Designing a minibinder against Leishmania dynein light chain roadblock

Target, dynein light chain roadblock from Leishmania: MSEIAEMFQRISQRPNVTGIIVVDNEGTPIRSTIEDTTVQNQYAHLITSLAAKARHCVRDLDPTNDLCFLRIRSKKNEIMVAPDKDFILIVIQNIVE

Starting binder, 82 residues: SPYGLTPEQQQMLELYVIGGTDFIKIAVEEGGEDKRLKKVVKSLARKMRKELPKPHEDFKKWMLDQYDDPEDKALIKELLDA

Predicted structure:
Amino acid sequence: MSEIAEMFQRISQRPNVTGIIVVDNEGTPIRSTIEDTTVQNQYAHLITSLAAKARHCVRDLDPTNDLCFLRIRSKKNEIMVAPDKDFILIVIQNIVE
Amino acid sequence: SPYGLTPEQQQMLELYVIGGTDFIKIAVEEGGEDKRLKKVVKSLARKMRKELPKPHEDFKKWMLDQYDDPEDKALIKELLDA
């Protein structure tokens, strides 16, 4: 296994990742690794709303700019939000010190 | 990192690999029948290729090496070459 293949293996094996969700820009889940539909829908709805607001703020401050990434760190976890033209990728992971 | 990425680029690479690996696996398991999932993977692949072209090429090779079925490989190539 090459050094590069080992790197991809390590990244793909992510013990601290607790959820991966992709949603459309309306907040409807396209796919989710979270089995509890109430929980996945809560993330989908709340994060879609927050990302839209964050994008608005970025564009209002500089209309030639756009939101690339939003990271929300709390006491228990980190929510990484990667918006795209037609969807939003959401990755939830436990804090790693 | 073998690529000399900035911390921001490394974060981007990690998110694309995490999401891409899982969503490609699902797409292969479903035989490529979910058009919305395929659009998601294609869009991630295009962004990764634009912003991190060498990591994208290596990720594609790594993904393809994990599947033996030519039909699965053809789907993965469709998604990652989009």

The target site combines a helix bearing Met7, Phe8 and Ile11 with strands bearing Ile20, Val22, Met80, Phe87, Leu89 and Val91. Charged residues, including Arg31 and Asp84, accompany this largely nonpolar surface. The binder meets it with three helices and an N-terminal loop. Every structure and binding outcome here is computed, not measured. Each design is made from, and compared with, the best one so far, called the baseline.

The first design is E14N+K47I. In the binder, Glu14 of helix 1 rests against target Ile11, and Lys47 of helix 2 hydrogen-bonds to the backbone of target Pro83. Predicted affinity falls sharply, and the complex cannot be modelled reliably. Isoleucine has no side-chain hydrogen-bond donor, and asparagine is shorter than glutamate and uncharged, so either swap could be responsible.

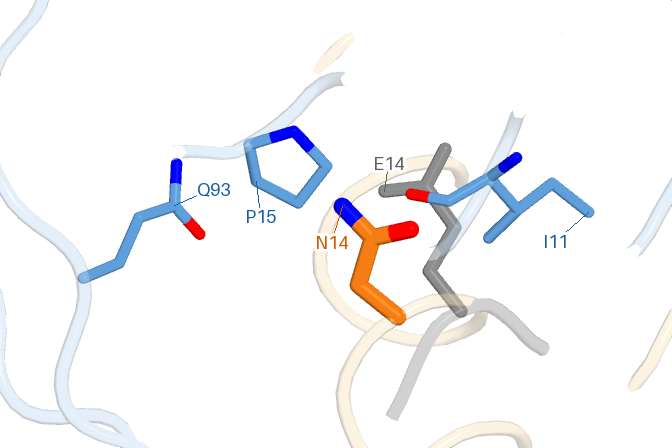
E14N near target Ile11, Pro15 and Gln93, with the old side chain gray, the new one orange and target residues blue. Dashes in these pictures mark polar contacts in a single prediction; the description keeps to bonds found in a majority of the models.

Q11D+E14D puts two aspartates in helix 1. Binder Gln11 touches target Phe69 and hydrogen-bonds to Arg71, while binder Glu14 meets target Ile11. Computed binding goes down steeply, again with no trustworthy placement of the binder. A short, charged side chain may sit poorly beside Phe69, but the two swaps are not tested apart here.

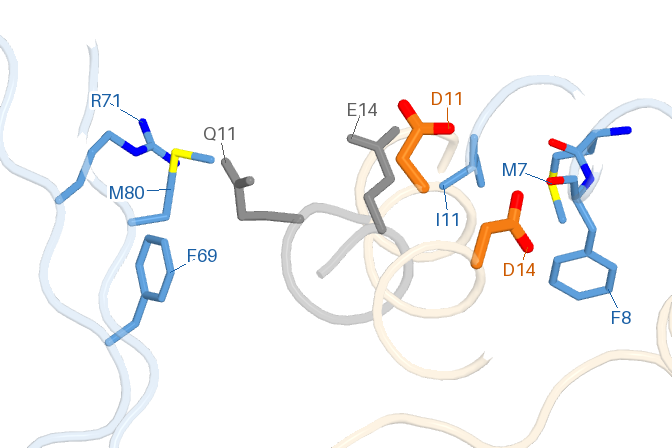
Q11D+E14D laid onto the earlier design's pose, with target Ile11, Phe69, Arg71 and Met80.

L15A trims a helix 1 leucine that lies against target Phe69, Met80 and Val91. The design is predicted to bind worse. The alanine only grazes target Leu89, and binder Phe23 loses its contact with that residue. In this setting, nothing seems to make up for the missing nonpolar surface.

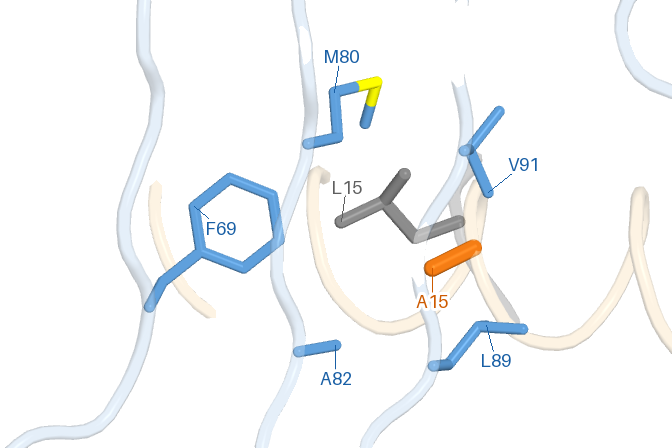
L15A among target Phe69, Met80, Leu89 and Val91.

In Y3N+S43K, the residues replaced are binder Tyr3, a loop residue touching target Met7, and Ser43 of helix 2, which hydrogen-bonds to target Asp84 and touches Phe87. The pair is predicted to weaken binding greatly. The new lysine forms salt bridges with target Asp84 and Asp86, but the asparagine hardly reaches Met7, and binder Pro2 leaves target Ile4 and Met7. The loosened loop may outweigh the new charge pairs, though neither swap can be blamed individually.

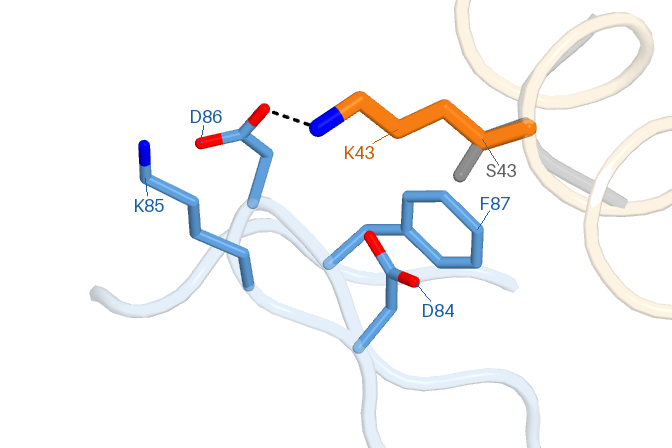
S43K beside target Asp84, Asp86 and Phe87.

D22H replaces a helix 1 aspartate that only brushes target Ile20 and Thr33. Predicted affinity rises substantially, and D22H is carried into the baseline. The histidine settles against both residues, and binder Ile18 gains target Val91, although binder Leu15 leaves Phe69 and Gln11 loses its bond to Arg71. A largely neutral ring probably covers this patch better than a carboxylate, which is costly to remove from water.

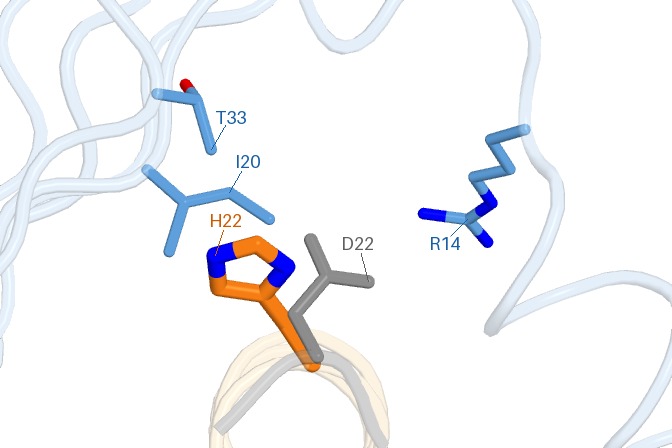
D22H with target Arg14, Ile20 and Thr33.

V40F enlarges a helix 2 residue nestled against target Val22, Ile30 and Phe87. Computed binding holds about level, so the baseline keeps valine. The phenylalanine exchanges Ile30 for target Leu89, while binder Phe23 loses Leu89. The added bulk seems to redistribute contacts without a net benefit.

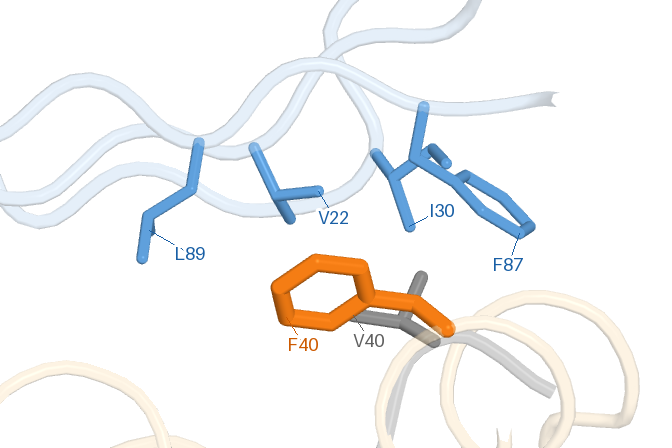
V40F among target Val22, Ile30, Phe87 and Leu89.

F23Y adds a hydroxyl to the helix 1 ring that meets target Ile20, Val22, Arg31 and Leu89. This design is predicted to bind much worse. The tyrosine loses Leu89, the binder moves on the target, and binder Leu37 parts from Arg31. The likely reason is that the hydroxyl finds neither room nor a good polar partner in a mostly hydrophobic pocket.

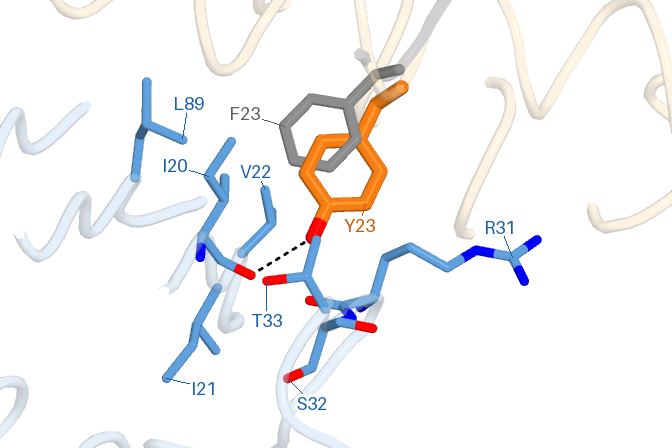
F23Y with target Ile20, Val22, Arg31 and Leu89.

I26V+L44A shrinks two binder residues: Ile26 of helix 1, now only just reaching target Arg31, and Leu44 of helix 2, which leans on target Phe87. There is a large fall in predicted affinity. The valine does contact Arg31, but the alanine has no lasting partner, and the binder is repositioned, with its Pro2 leaving the target helix. A gap beside Phe87 is a plausible cause, as is poorer support between the binder's helices.

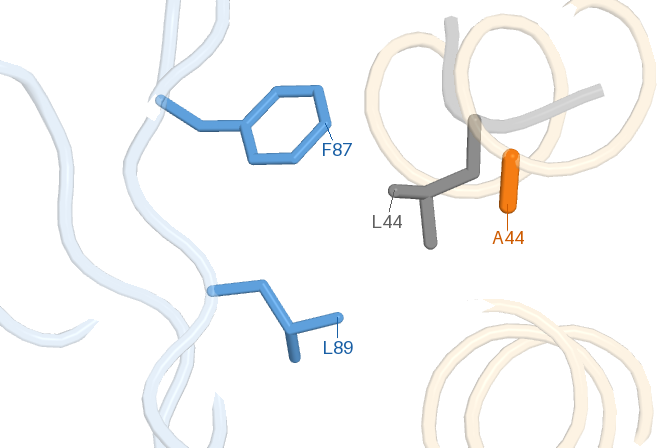
L44A near target Phe87 and Leu89.

G19F+E30R alters helix 1 at Gly19, which skims target Leu89, and at Glu30, which forms a salt bridge with target Arg31. Computed binding goes down a long way. The phenylalanine reaches target Ile20, Leu89, Ile90 and Val91, but displaces contacts made by binder Ile18 and Phe23. The new arginine puts a positive charge beside Arg31. Crowding, repulsion or both could explain the result.

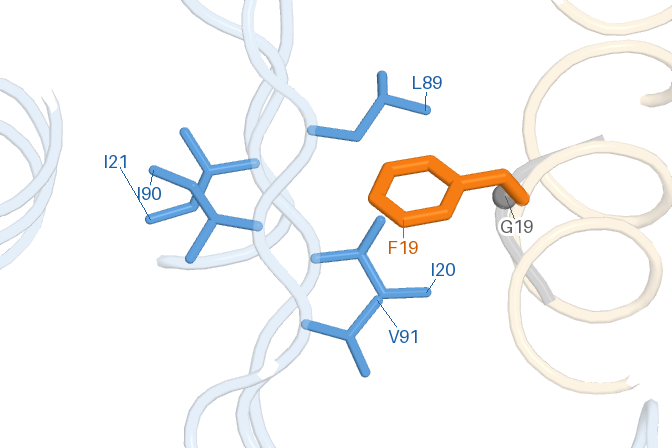
G19F against target Ile20, Leu89, Ile90 and Val91.

E14D+L15A shortens neighbouring residues of helix 1. In the current baseline, binder Glu14 touches target Ile11 and forms a salt bridge with Arg14, while binder Leu15 meets target Met80 and Val91. The pair is predicted to strengthen binding, and both swaps join D22H in the baseline. The aspartate keeps the glutamate's partners, and the alanine touches target Phe69 and Met80. In helix 2, Leu44 now reaches target Leu89, and Lys47 gains a hydrogen bond to the backbone of target Cys68.

Smaller side chains may let the binder seat more closely, though neither swap can take sole credit. Both appeared earlier in designs predicted to bind worse, L15A by itself, so their effect evidently depends on the rest of the sequence.

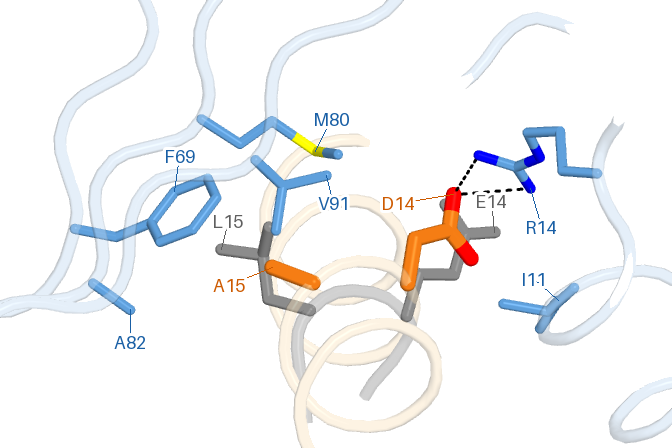
E14D+L15A with target Ile11, Arg14, Phe69 and Met80.

Y3F+W62F exchanges two binder aromatics: loop residue Tyr3, on target Met7, and Trp62 of helix 3, on target Ala5, Phe8 and Gln9. Predicted affinity is essentially unchanged, and neither swap is kept. Binder Phe3 extends to target Ile4 and Phe8, while Phe62 retains the tryptophan's partners. Plain aromatic rings appear sufficient along this helix, at least in combination.

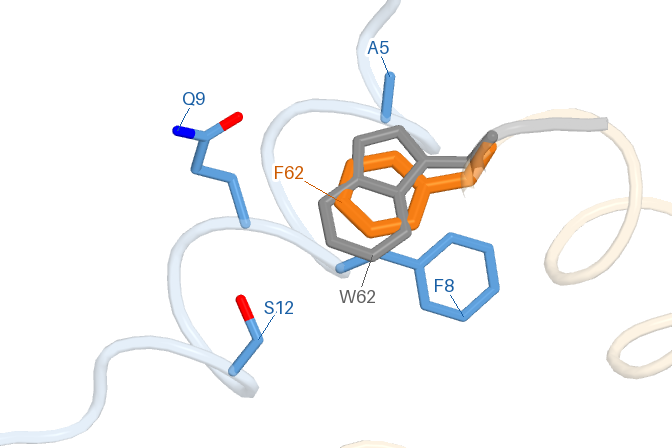
W62F along target Ala5, Phe8, Gln9 and Ser12.

H22K replaces the binder histidine lying against target Ile20 and Thr33. The swap is predicted to weaken binding severely. Lysine still touches Ile20 but loses Thr33. Since aspartate also fares poorly here, the patch seems to prefer a compact ring to a full charge of either sign.

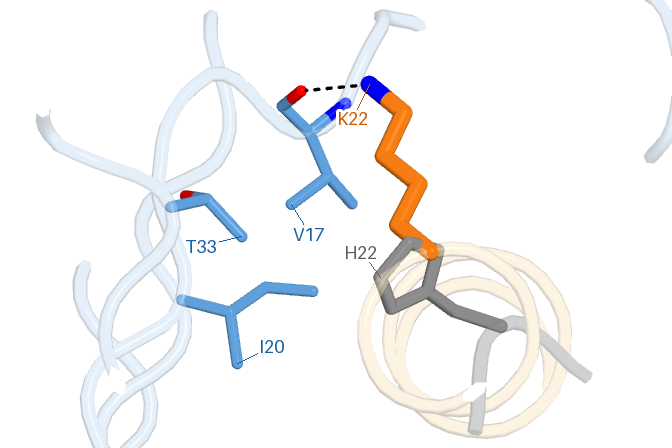
H22K near target Val17, Ile20 and Thr33.

V17L lengthens a helix 1 residue of the binder that touches target Phe8, Ile11 and Ser12. Computed binding stays much the same, and valine remains. Leucine holds Phe8 and Ile11 but gives up Ser12, suggesting that either branched hydrophobe covers the main nonpolar surface adequately.

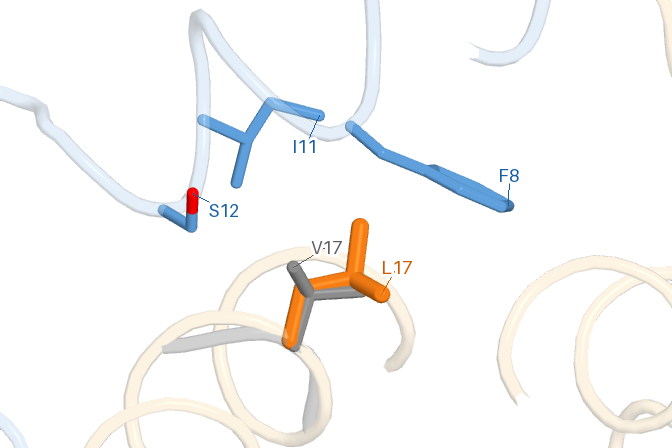
V17L beside target Phe8, Ile11 and Ser12.

K47R changes the binder lysine that hydrogen-bonds to the backbones of target Cys68 and Pro83 and touches Asp84. The design is predicted to bind about equally well, so lysine stays. Arginine bonds to the backbone of target Leu67 instead and still touches Cys68. These loops apparently offer alternative acceptors for a long, positive side chain.

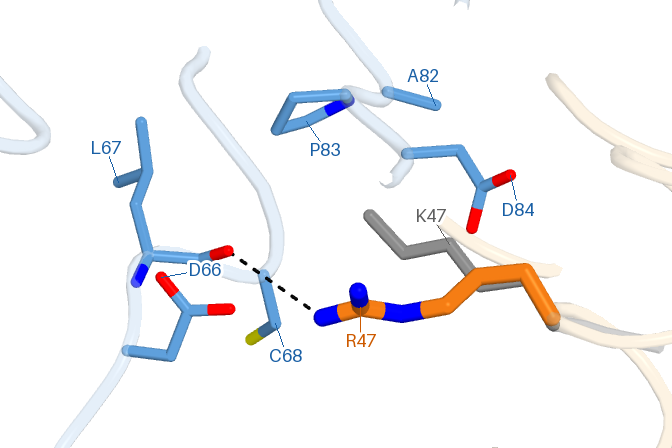
K47R with target Leu67, Cys68, Pro83 and Asp84.

A15D+H22S changes binder Ala15, next to target Phe69 and Met80, and binder His22, next to target Ile20 and Thr33. Predicted affinity falls drastically, and no dependable arrangement of the complex emerges. Aspartate would bring charge into a hydrophobic patch, while serine would remove the ring from Ile20 and Thr33. Either could be damaging.

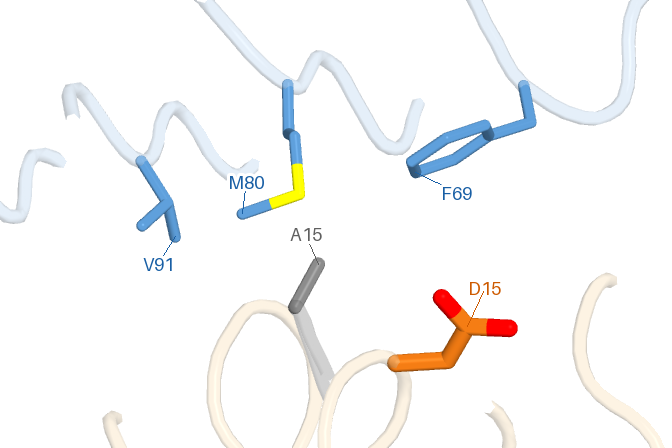
A15D laid onto the earlier design's pose, with target Phe69, Met80 and Val91.

F59W enlarges a helix 3 ring that rests on target Phe8. Computed binding shows no clear change, and the swap is not retained. Tryptophan meets the same residue and finds no new partner, so its extra area probably adds little.

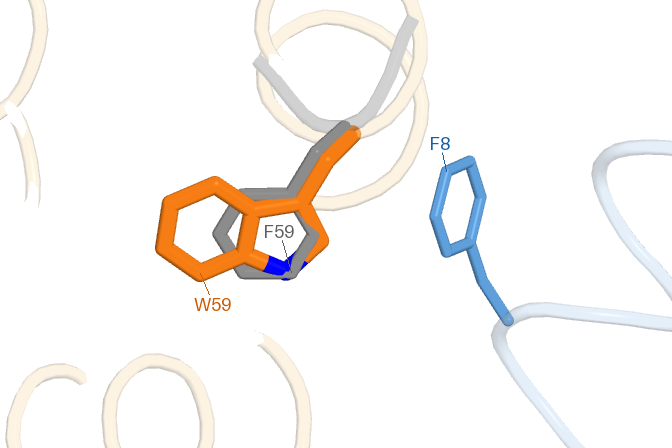
F59W next to target Phe8.

The best design overall carries E14D+L15A+D22H. Its interface is modelled with confidence, and it is predicted to bind far better than the starting binder.

Final binder: SPYGLTPEQQQMLDAYVIGGTHFIKIAVEEGGEDKRLKKVVKSLARKMRKELPKPHEDFKKWMLDQYDDPEDKALIKELLDA

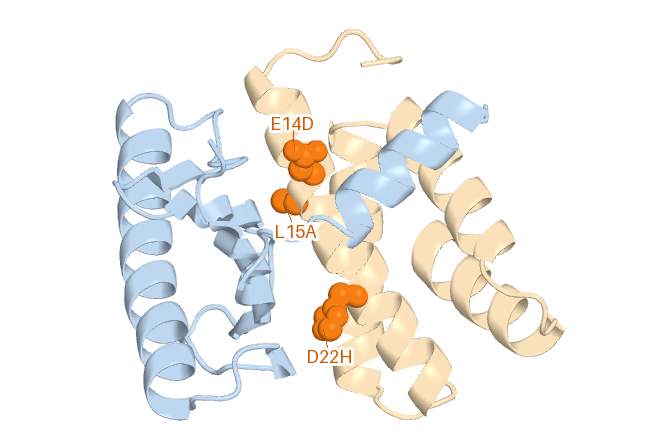
The whole final complex, with the target pale blue, the binder pale orange and side chains that differ from the start shown as orange spheres.

Against this target, the predictions favor closely fitted nonpolar contacts with polar partners around them. The clearest single-swap preferences are histidine at binder position 22, covering target Ile20 and Thr33, and phenylalanine at 23, against Ile20, Val22 and Arg31. With His22 present, the short pair Asp14 and Ala15 is favored, one pairing with target Arg14 and the other touching Phe69 and Met80. Binder Ile18 and Leu44 also cover the target's strands, though neither is tested alone.

There is more latitude elsewhere. Binder position 17 accepts valine or leucine, position 40 valine or phenylalanine, and position 47 lysine or arginine. Positions 3, 59 and 62 tolerate different aromatic rings along the target helix, without a predicted gain.

The predictions argue against aspartate or lysine at binder position 22 and a hydroxyl on the ring at 23. Paired swaps add less certain warnings against aspartate at 11 or 15, bulk at 19, a positive charge facing target Arg31, and stripping nonpolar surface from 3 or 44. Extra contacts alone do not assure better predicted binding, and a swap that is unfavorable in one sequence can belong to a favored combination in another.